A binder to this site on a bacterial BrnT family toxin had to cover hydrophobic side chains, spread over strands and a neighboring helical face, while accommodating the acidic and basic residues among them. The binder was a 118-residue nanobody, numbered here sequentially along its chain rather than by an antibody scheme. All structures and changes in binding were computed, and none was measured experimentally.

Target sequence: MDFDWALFQGQGVTVEEVSESFEDPFCIRLLPDRGAIAEHSRYFCLGMTLRGKGVFSVYSTNGKQVKVLAARTMAEEETFFYNRKAREYL

Starting nanobody: EVQLVESGGGLVQPGGSLTLSCAASGFTFSDNIMAWYRQAPGKKRELVAAIINADLTAYMDSVKGRFTISRDNAKNSVYLQMNSLRAEDTAVYYCARTDYFESPKRSWGQGTLVTVSS

Modelled complex:
């Protein structure tokens, strides 16, 4: 995965932790918000690090790189989603 | 100023239905995950349902198939359709949000009381 970290600011997670969460075999990668135009599309990733830390990421892509717009630890709501959805879709 | 205002609660018989609404203001609604929590007397507040968009919803096991969460970003509103209500659904229901871009800080509305009783 080729990342652009220019907008990334630490919010309780490191770039290594975000990268690990994208490679979680149970990660949830979501399509953009409905009604968004492709160039403004936001994607979401809910994944666990190798040490079991939950990471919620918001990203966009230009076709070459994944630009991480926000990344932080999962809140209760994201953990709720992950625990109930990941096994159904992977 | 963030405001979440719940409505639609009331007294209903077992097997009945209610629709809860939450009107939101003071934040960018489309940048937020929305959720319903409930708290019955003497019990911990529990997460009932959450929504990112129409294709990504999740429910606690005991309400799955009976409750439906939805949102209308144009109206800055989130809804909980509650069907086949049971006595154990009696609680104060609270709307909540989590911003995609900010570290979460929990704030609660006043809630709306749902009483399921014969």
């Amino acid at each position: 995965m080729d990342f652009d970290w220019a907008l990334f600011q630490g919010q309780g997670v490191t770039v290594e932790e975000v990268s690990e969460s994208f490679e979680d075999p149970f990660c949830i990668r979501l399509l953009p918000d409905r009604g968004a135009i492709a160039e403004h599309s936001r994607y979401f990733c809910l994944g666990m690090t190798l040490r079991g830390k939950g990471v919620f990421s918001v990203y966009s892509t230009n076709g070459k790189q994944v630009k991480v717009l926000a990344a932080r630890t999962m809140a209760e709501e994201e953990t709720f989603f992950y625990n109930r959805k990941a096994r159904e879709y992977l | 100023e963030v405001q979440l205002v719940e409505s639609g609660g009331g007294l209903v018989q077992p097997g009945g239905s209610l629709t809860l609404s939450c009107a939101a203001s003071g934040f960018t609604f489309s940048d937020n995950i929305m959720a319903w929590y409930r708290q019955a007397p003497g019990k911990k507040r529990e997460l009932v349902a959450a929504i990112i968009n129409a294709d990504l919803t999740a429910y606690m096991d005991s309400v799955k198939g009976r409750f439906t969460i939805s949102r209308d970003n144009a109206k800055n509103s989130v809804y909980l359709q509650m069907n086949s209500l049971r006595a154990e659904d009696t609680a104060v229901y609270y709307c909540a949000r989590t911003d995609y871009f900010e570290s979460p800080k929990r704030s609660w509305g006043q809630g709306t009381l749902v009483t399921v009783s014969s």

In the starting model, the nanobody's CDR2 lay against target F80 and F81, while Y100 and F101 of CDR3 covered the strands. Each design was compared with the parent sequence, meaning the best one up to that point.

The first design combined I to V at position 33 in CDR1 with I to F at position 52 in CDR2. The isoleucines had rested against target E78 and F81, respectively. Predicted affinity was far lower. No reliable pose emerged, so contacts could not explain the loss or assign it to either replacement.

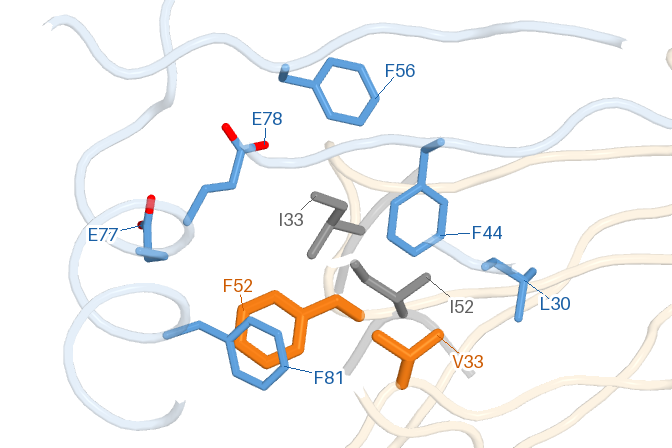
I to F at position 52 and I to V at position 33 near target E78 and F81, with old side chains gray, new ones orange and target residues blue. These views use one predicted model apiece and draw its polar contacts as dashes; some don't hold up in repeat predictions, and the text doesn't count them.

D to V at position 55 replaced a CDR2 aspartate that had formed a salt bridge with target R34. Predicted affinity was essentially unchanged, and the parent sequence stayed. The valine found no consistent partner, but binder N73 and S103 gained hydrogen bonds to target D33 and Q11, which may have offset the missing charge pair.

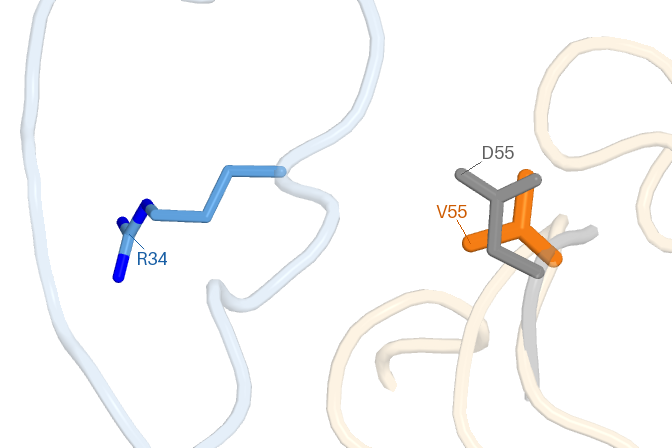
D to V at position 55, beside target R34.

Next came S to I at position 30 and S to L at position 103. The first serine had made no lasting contact, and the second had only grazed target R72. The pair was computed to be neutral and was not kept. Binder I30 met target I37 and binder L103 brushed target Q11, while binder D31 lost its salt bridge to target R42, so gains and losses perhaps cancelled.

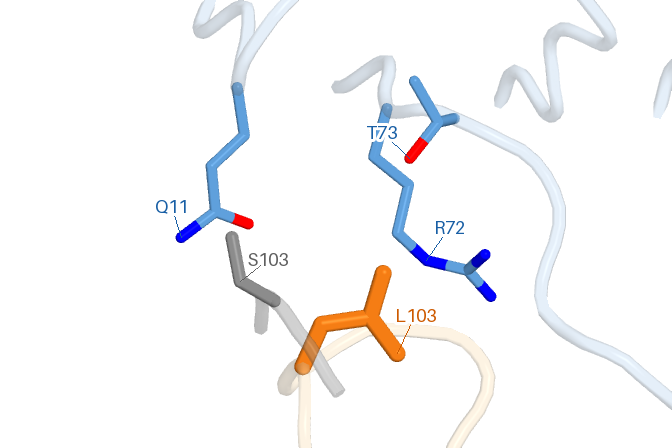
S to L at position 103, with target Q11, R72 and T73.

I to V at position 33 was then made alone, shortening the side chain that had touched target E78. This was computed to be strongly unfavorable. The nanobody could not be placed with confidence, which left the cause unclear, although losing a single methyl group was evidently enough in this background.

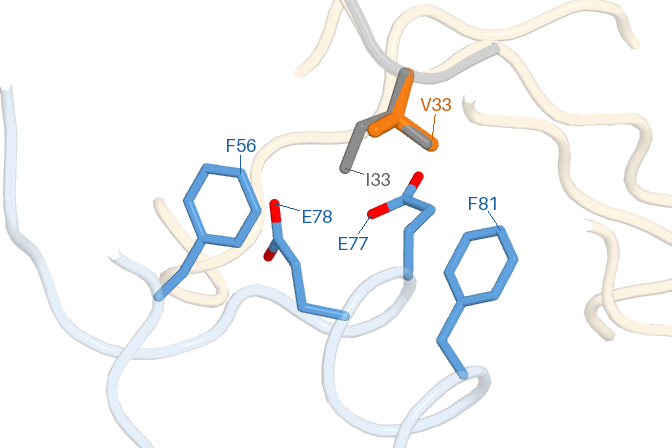
I to V at position 33, overlaid on the parent pose near target F56, E77, E78 and F81.

Another design paired L to F at position 56 with D to G at position 99. The leucine had contacted target L30 and F81, and the aspartate had made a backbone hydrogen bond to target R72. The result was expected to be a much weaker binder, and it had no dependable pose. Crowding by the ring or a more flexible CDR3 could have contributed, but no contacts supported either idea.

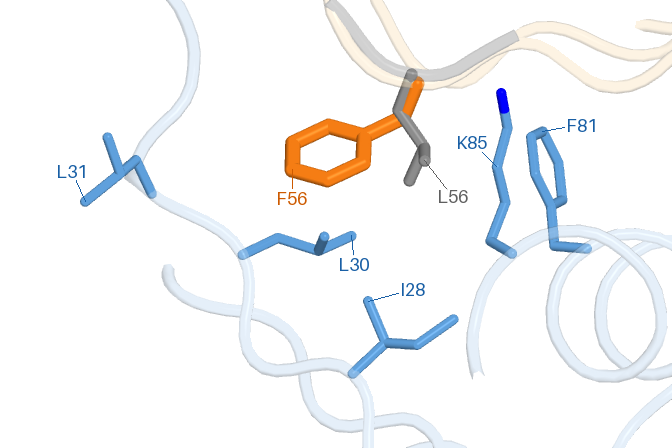
L to F at position 56, overlaid on the parent pose near target L30, F81 and K85.

L to A at position 56 was combined with P to D at position 104. The leucine had lain against target L30 and F81, the proline against target R72. The modelled interface improved, and this became the parent sequence. Binder A56 still reached target F81, whereas D104 had no stable partner. Binder I33, M60 and S103 gained contacts with target F44, F80 and R72, respectively, though the CDR3 aromatics lost some packing. A smaller residue at 56 or release of the proline's constraint may have let the nanobody settle differently.

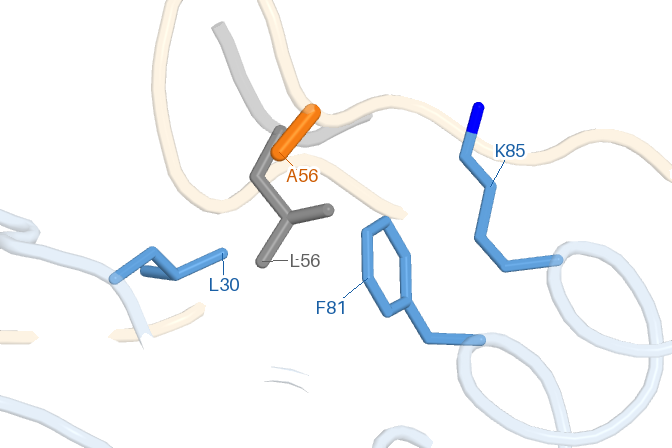
L to A at position 56, with target L30, F81 and K85.

On that background, D to K at position 31 accompanied A to V at position 56. The aspartate had sat near the like-charged target D33, and the alanine against target F81. Predicted affinity fell sharply. The lysine now lay near another positive charge, target R42, while the valine touched target L30 and F81, and binder D55 lost its salt bridge to target R34. Repulsion, a displaced CDR2 or both could have been responsible.

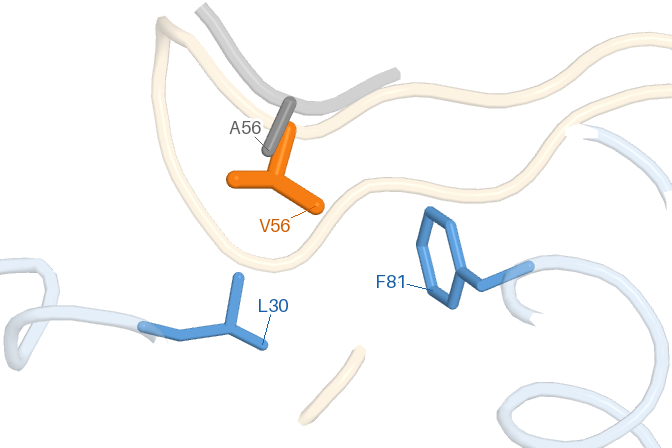
A to V at position 56, with target L30 and F81.

In CDR3, T to M at position 98 was tried with D to E at position 99. The threonine had touched target A75 and hydrogen-bonded to E77, and the aspartate had a backbone hydrogen bond to target R72. The combination was computed to be highly unfavorable. Methionine lacks threonine's hydroxyl, but without a trustworthy pose that explanation remained a guess.

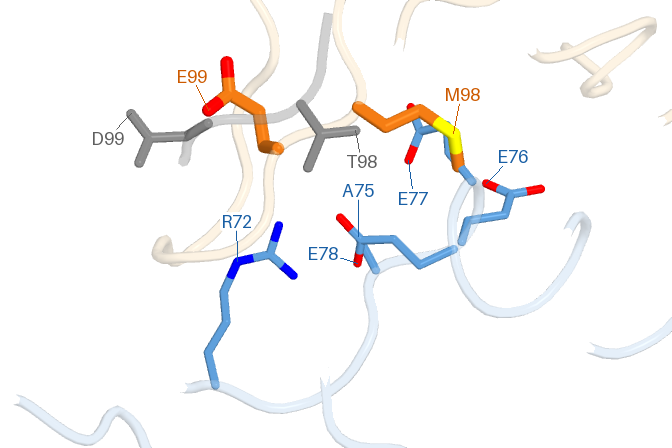
T to M at position 98 and D to E at position 99, overlaid on the parent pose near target R72, A75 and E77.

I to W at position 52 and T to Y at position 57 put large aromatics into CDR2. The isoleucine had nestled among target L30, P32, F44 and F81, and the threonine had a backbone hydrogen bond to target K85. Predicted affinity was lower. The tryptophan retained only target L30 and F44, and the tyrosine skimmed target F81 and K85 without the hydrogen bond. One or both rings were probably too bulky for the loop to seat closely.

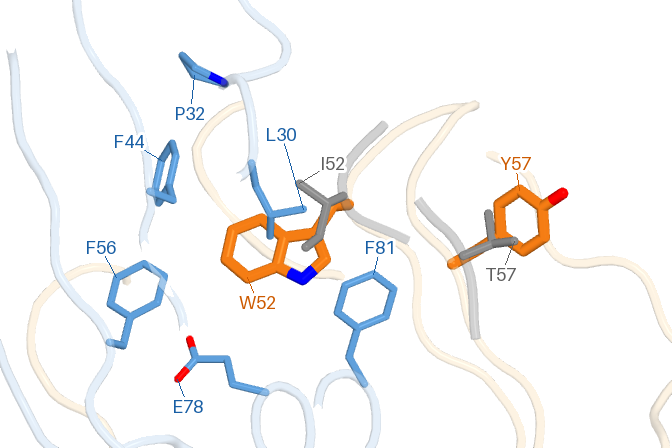
I to W at position 52 and T to Y at position 57, with target L30, P32, F44 and F81.

The following design carried T to A at position 57 and E to D at position 102. The threonine had made its backbone bond to target K85, while the glutamate had scarcely reached target R72. This was expected to be a much stronger binder, and both replacements entered the parent sequence. The alanine preserved the backbone bond, and the aspartate formed a hydrogen bond with target Q11. Binder I33 and I52 also reached target F56, and binder S30 gained a backbone hydrogen bond to target R42. The shorter side chains may have allowed a closer fit, though their contributions were not separated.

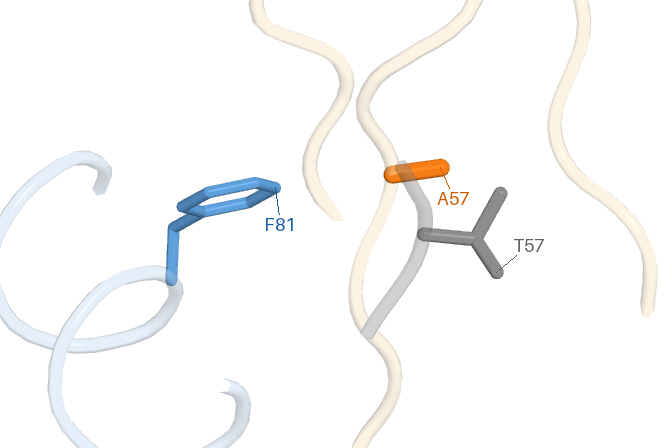
T to A at position 57, beside target F81.

Y to L at position 100 exchanged a ring that had lain against target R42, F44 and F56, in a residue with a backbone hydrogen bond to target R72. The modelled interface deteriorated markedly. Leucine kept the backbone bond and both phenylalanine contacts but no longer met target R42. A broad, flat ring probably suited this patch of aromatics and arginine better than a branched aliphatic chain.

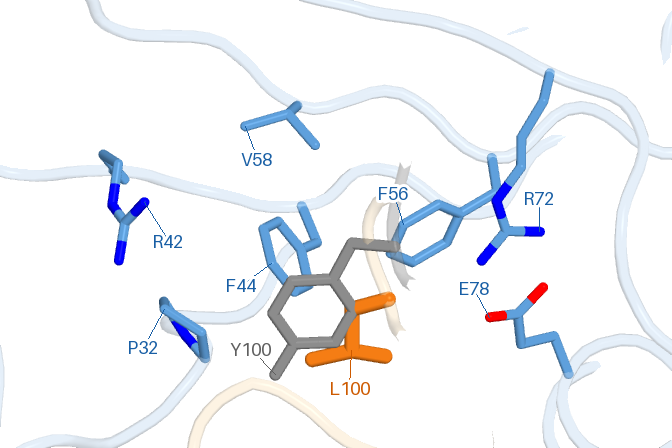
Y to L at position 100, with target R42, F44, F56 and R72.

Y to L at position 100 was also paired with A to V at position 58. The tyrosine had the contacts just described, and the alanine had faced target F80, F81 and R84. Predicted affinity was far below that of the parent sequence. The valine added target K85 to its neighbors, but the leucine lost target R42 and F44. Since the leucine alone had been so costly, the valine's own effect was uncertain.

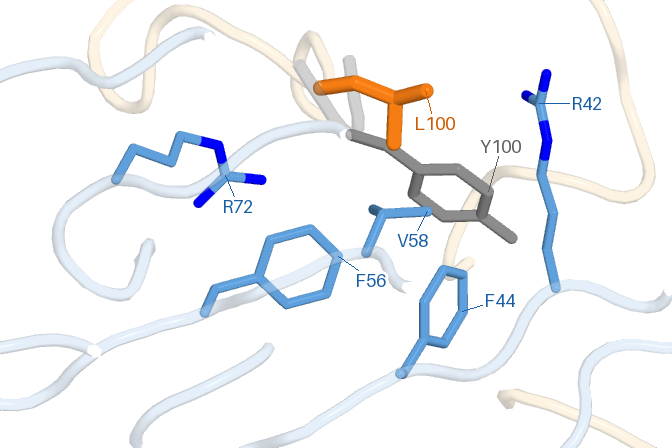
Y to L at position 100 in the paired design, with target R42, F44, F56 and V58.

A to V at position 57 enlarged a residue whose link to the target had been the backbone hydrogen bond to K85. The replacement was computed to be very unfavorable. That bond survived, yet binder I33 and I52 lost target F56, and binder Y100 lost target R42. Valine branches close to the backbone, as the earlier threonine did, and bulk here may have shifted the nanobody enough to loosen distant contacts.

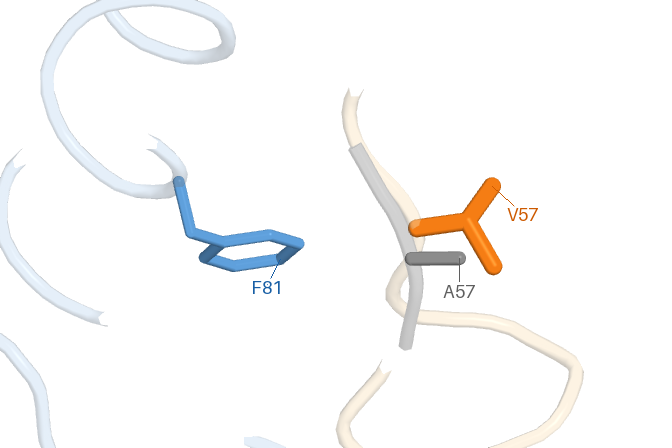
A to V at position 57, beside target F81.

D to N at position 55 came with S to D at position 103. The aspartate had been close to the negative charge of target D33, and the serine had hydrogen-bonded to target Q11 and leaned on R72. A far weaker binder was expected. The nanobody adopted a different pose, with N55 making a backbone hydrogen bond to target R72 and D103 just reaching target R34. Losing the serine's hydrogen bonds may have mattered, but the rearrangement obscured the cause.

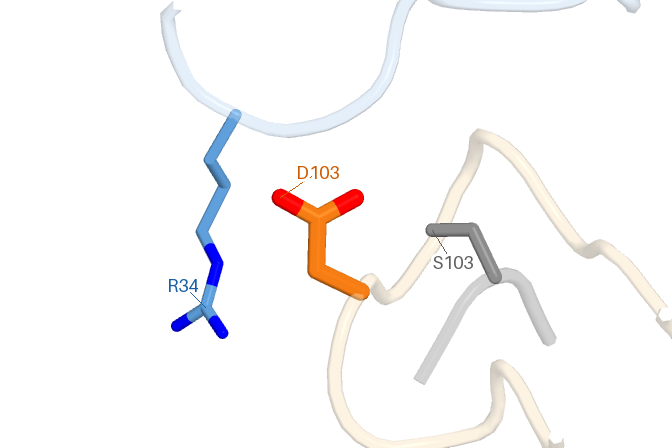
S to D at position 103 near target R34, with the parent binder overlaid on the new pose.

Y to E at position 100 put a carboxylate where the ring had met target R42, F44 and F56. Predicted affinity dropped steeply, and no convincing pose was found. Burying a charge against phenylalanines would be costly, and together with the leucine result this suggested a need for the aromatic ring.

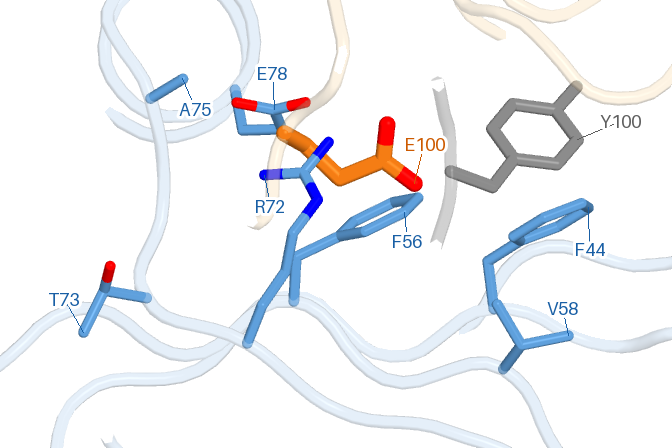
Y to E at position 100, overlaid on the parent pose near target F44, F56, V58 and R72.

I to V at position 33 was made in the current parent sequence, where the isoleucine had contacted target F56 and E78. Predicted affinity was higher, and the valine was carried forward. It rested against target E77, while binder I52 took up the contact with target E78. The same replacement had been strongly unfavorable in the starting model, so the intervening changes at 56, 57, 102 and 104 had presumably altered the space available to it.

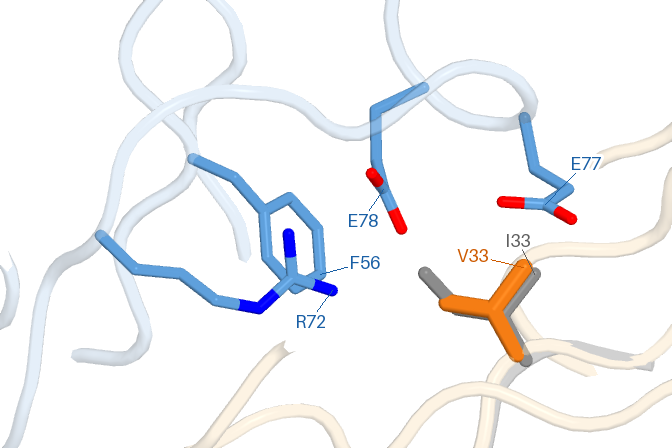
I to V at position 33, with target F56, R72, E77 and E78.

N to T at position 53 was joined by F to Y at position 101. The asparagine had hydrogen-bonded to target D33 and the backbone of L31 and had touched F44, while the phenylalanine had covered target V58 and A70. The modelled interface deteriorated severely. In an altered pose, the threonine lay against target E77 and the tyrosine made only glancing contacts around target F26 and Y89. Lost hydrogen bonds or a hydroxyl in a nonpolar spot could each have undermined the earlier arrangement.

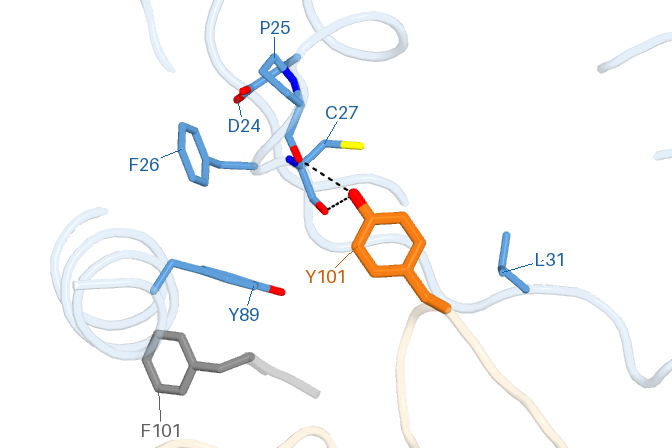
F to Y at position 101 near target P25, F26, C27 and Y89, with the parent binder overlaid on the new pose.

A to R at position 58 was made together with Y to L at position 100. The alanine had sat against target F80, F81 and R84, and the tyrosine against target R42, F44 and F56. Predicted affinity was much lower, and the parent sequence was retained. The arginine kept the alanine's neighbors and added a salt bridge to target E88. The leucine touched target F56 and V58 and preserved the backbone bond to target R72, but lost target R42 and F44. As in the other designs with leucine at 100, the missing ring was a likely cause, and the arginine's own effect could not be separated from it.

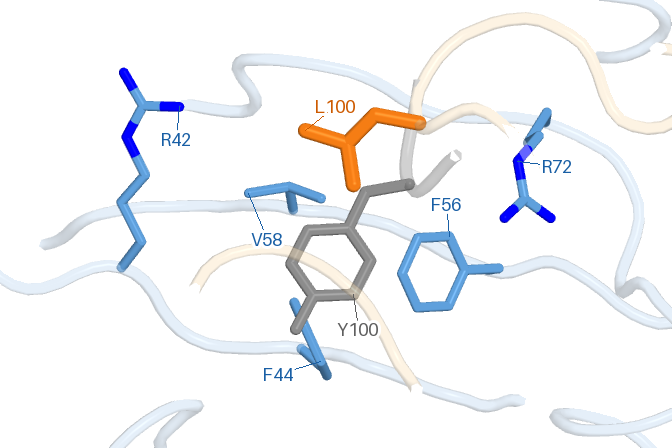
Y to L at position 100, with target R42, F44, F56, V58 and R72.

The best design overall carried I to V at position 33, L to A at position 56, T to A at position 57, E to D at position 102 and P to D at position 104. Its interface was predicted with confidence, and it was expected to be a much stronger binder than the start.

Final nanobody: EVQLVESGGGLVQPGGSLTLSCAASGFTFSDNVMAWYRQAPGKKRELVAAIINADAAAYMDSVKGRFTISRDNAKNSVYLQMNSLRAEDTAVYYCARTDYFDSDKRSWGQGTLVTVSS

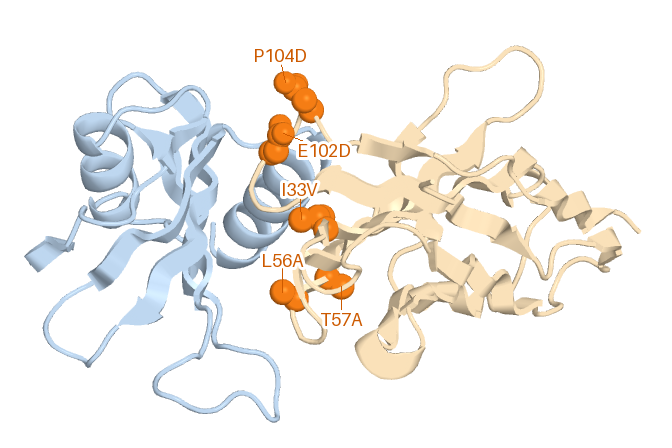
The whole final complex, with the target pale blue, the binder pale orange and side chains that differ from the start shown as orange spheres.

Over the target's strands, the predictions favored aromatic side chains in CDR3, with Y100 against target R42, F44 and F56, and F101 against target V58 and A70. The evidence was firmest at position 100, where leucine and glutamate each fared badly alone. Beside these rings, the short polar D102 and S103 hydrogen-bonded to target Q11, and backbone bonds at positions 99 and 100 held target R72.

Against target F80 and F81, the models preferred a compact CDR2, with isoleucine at 52 and alanines at 56, 57 and 58, although only position 57 was tested alone. Polar partners surrounded this core in the best model: binder Y37 and R106 engaged target E77, binder N53 bonded to target D33, and binder D31, D61 and K64 formed salt bridges with target R42, R87 and E88, respectively.

The predictions argued against removing the ring at 100 or adding bulk at 57 and, less certainly because the replacements came in pairs, against enlarging 52 or 56, placing a positive charge at 31, or disturbing the hydrogen-bonding residues at 53, 98, 99 and 103. At position 33, whether they favored isoleucine or valine depended on the rest of the sequence.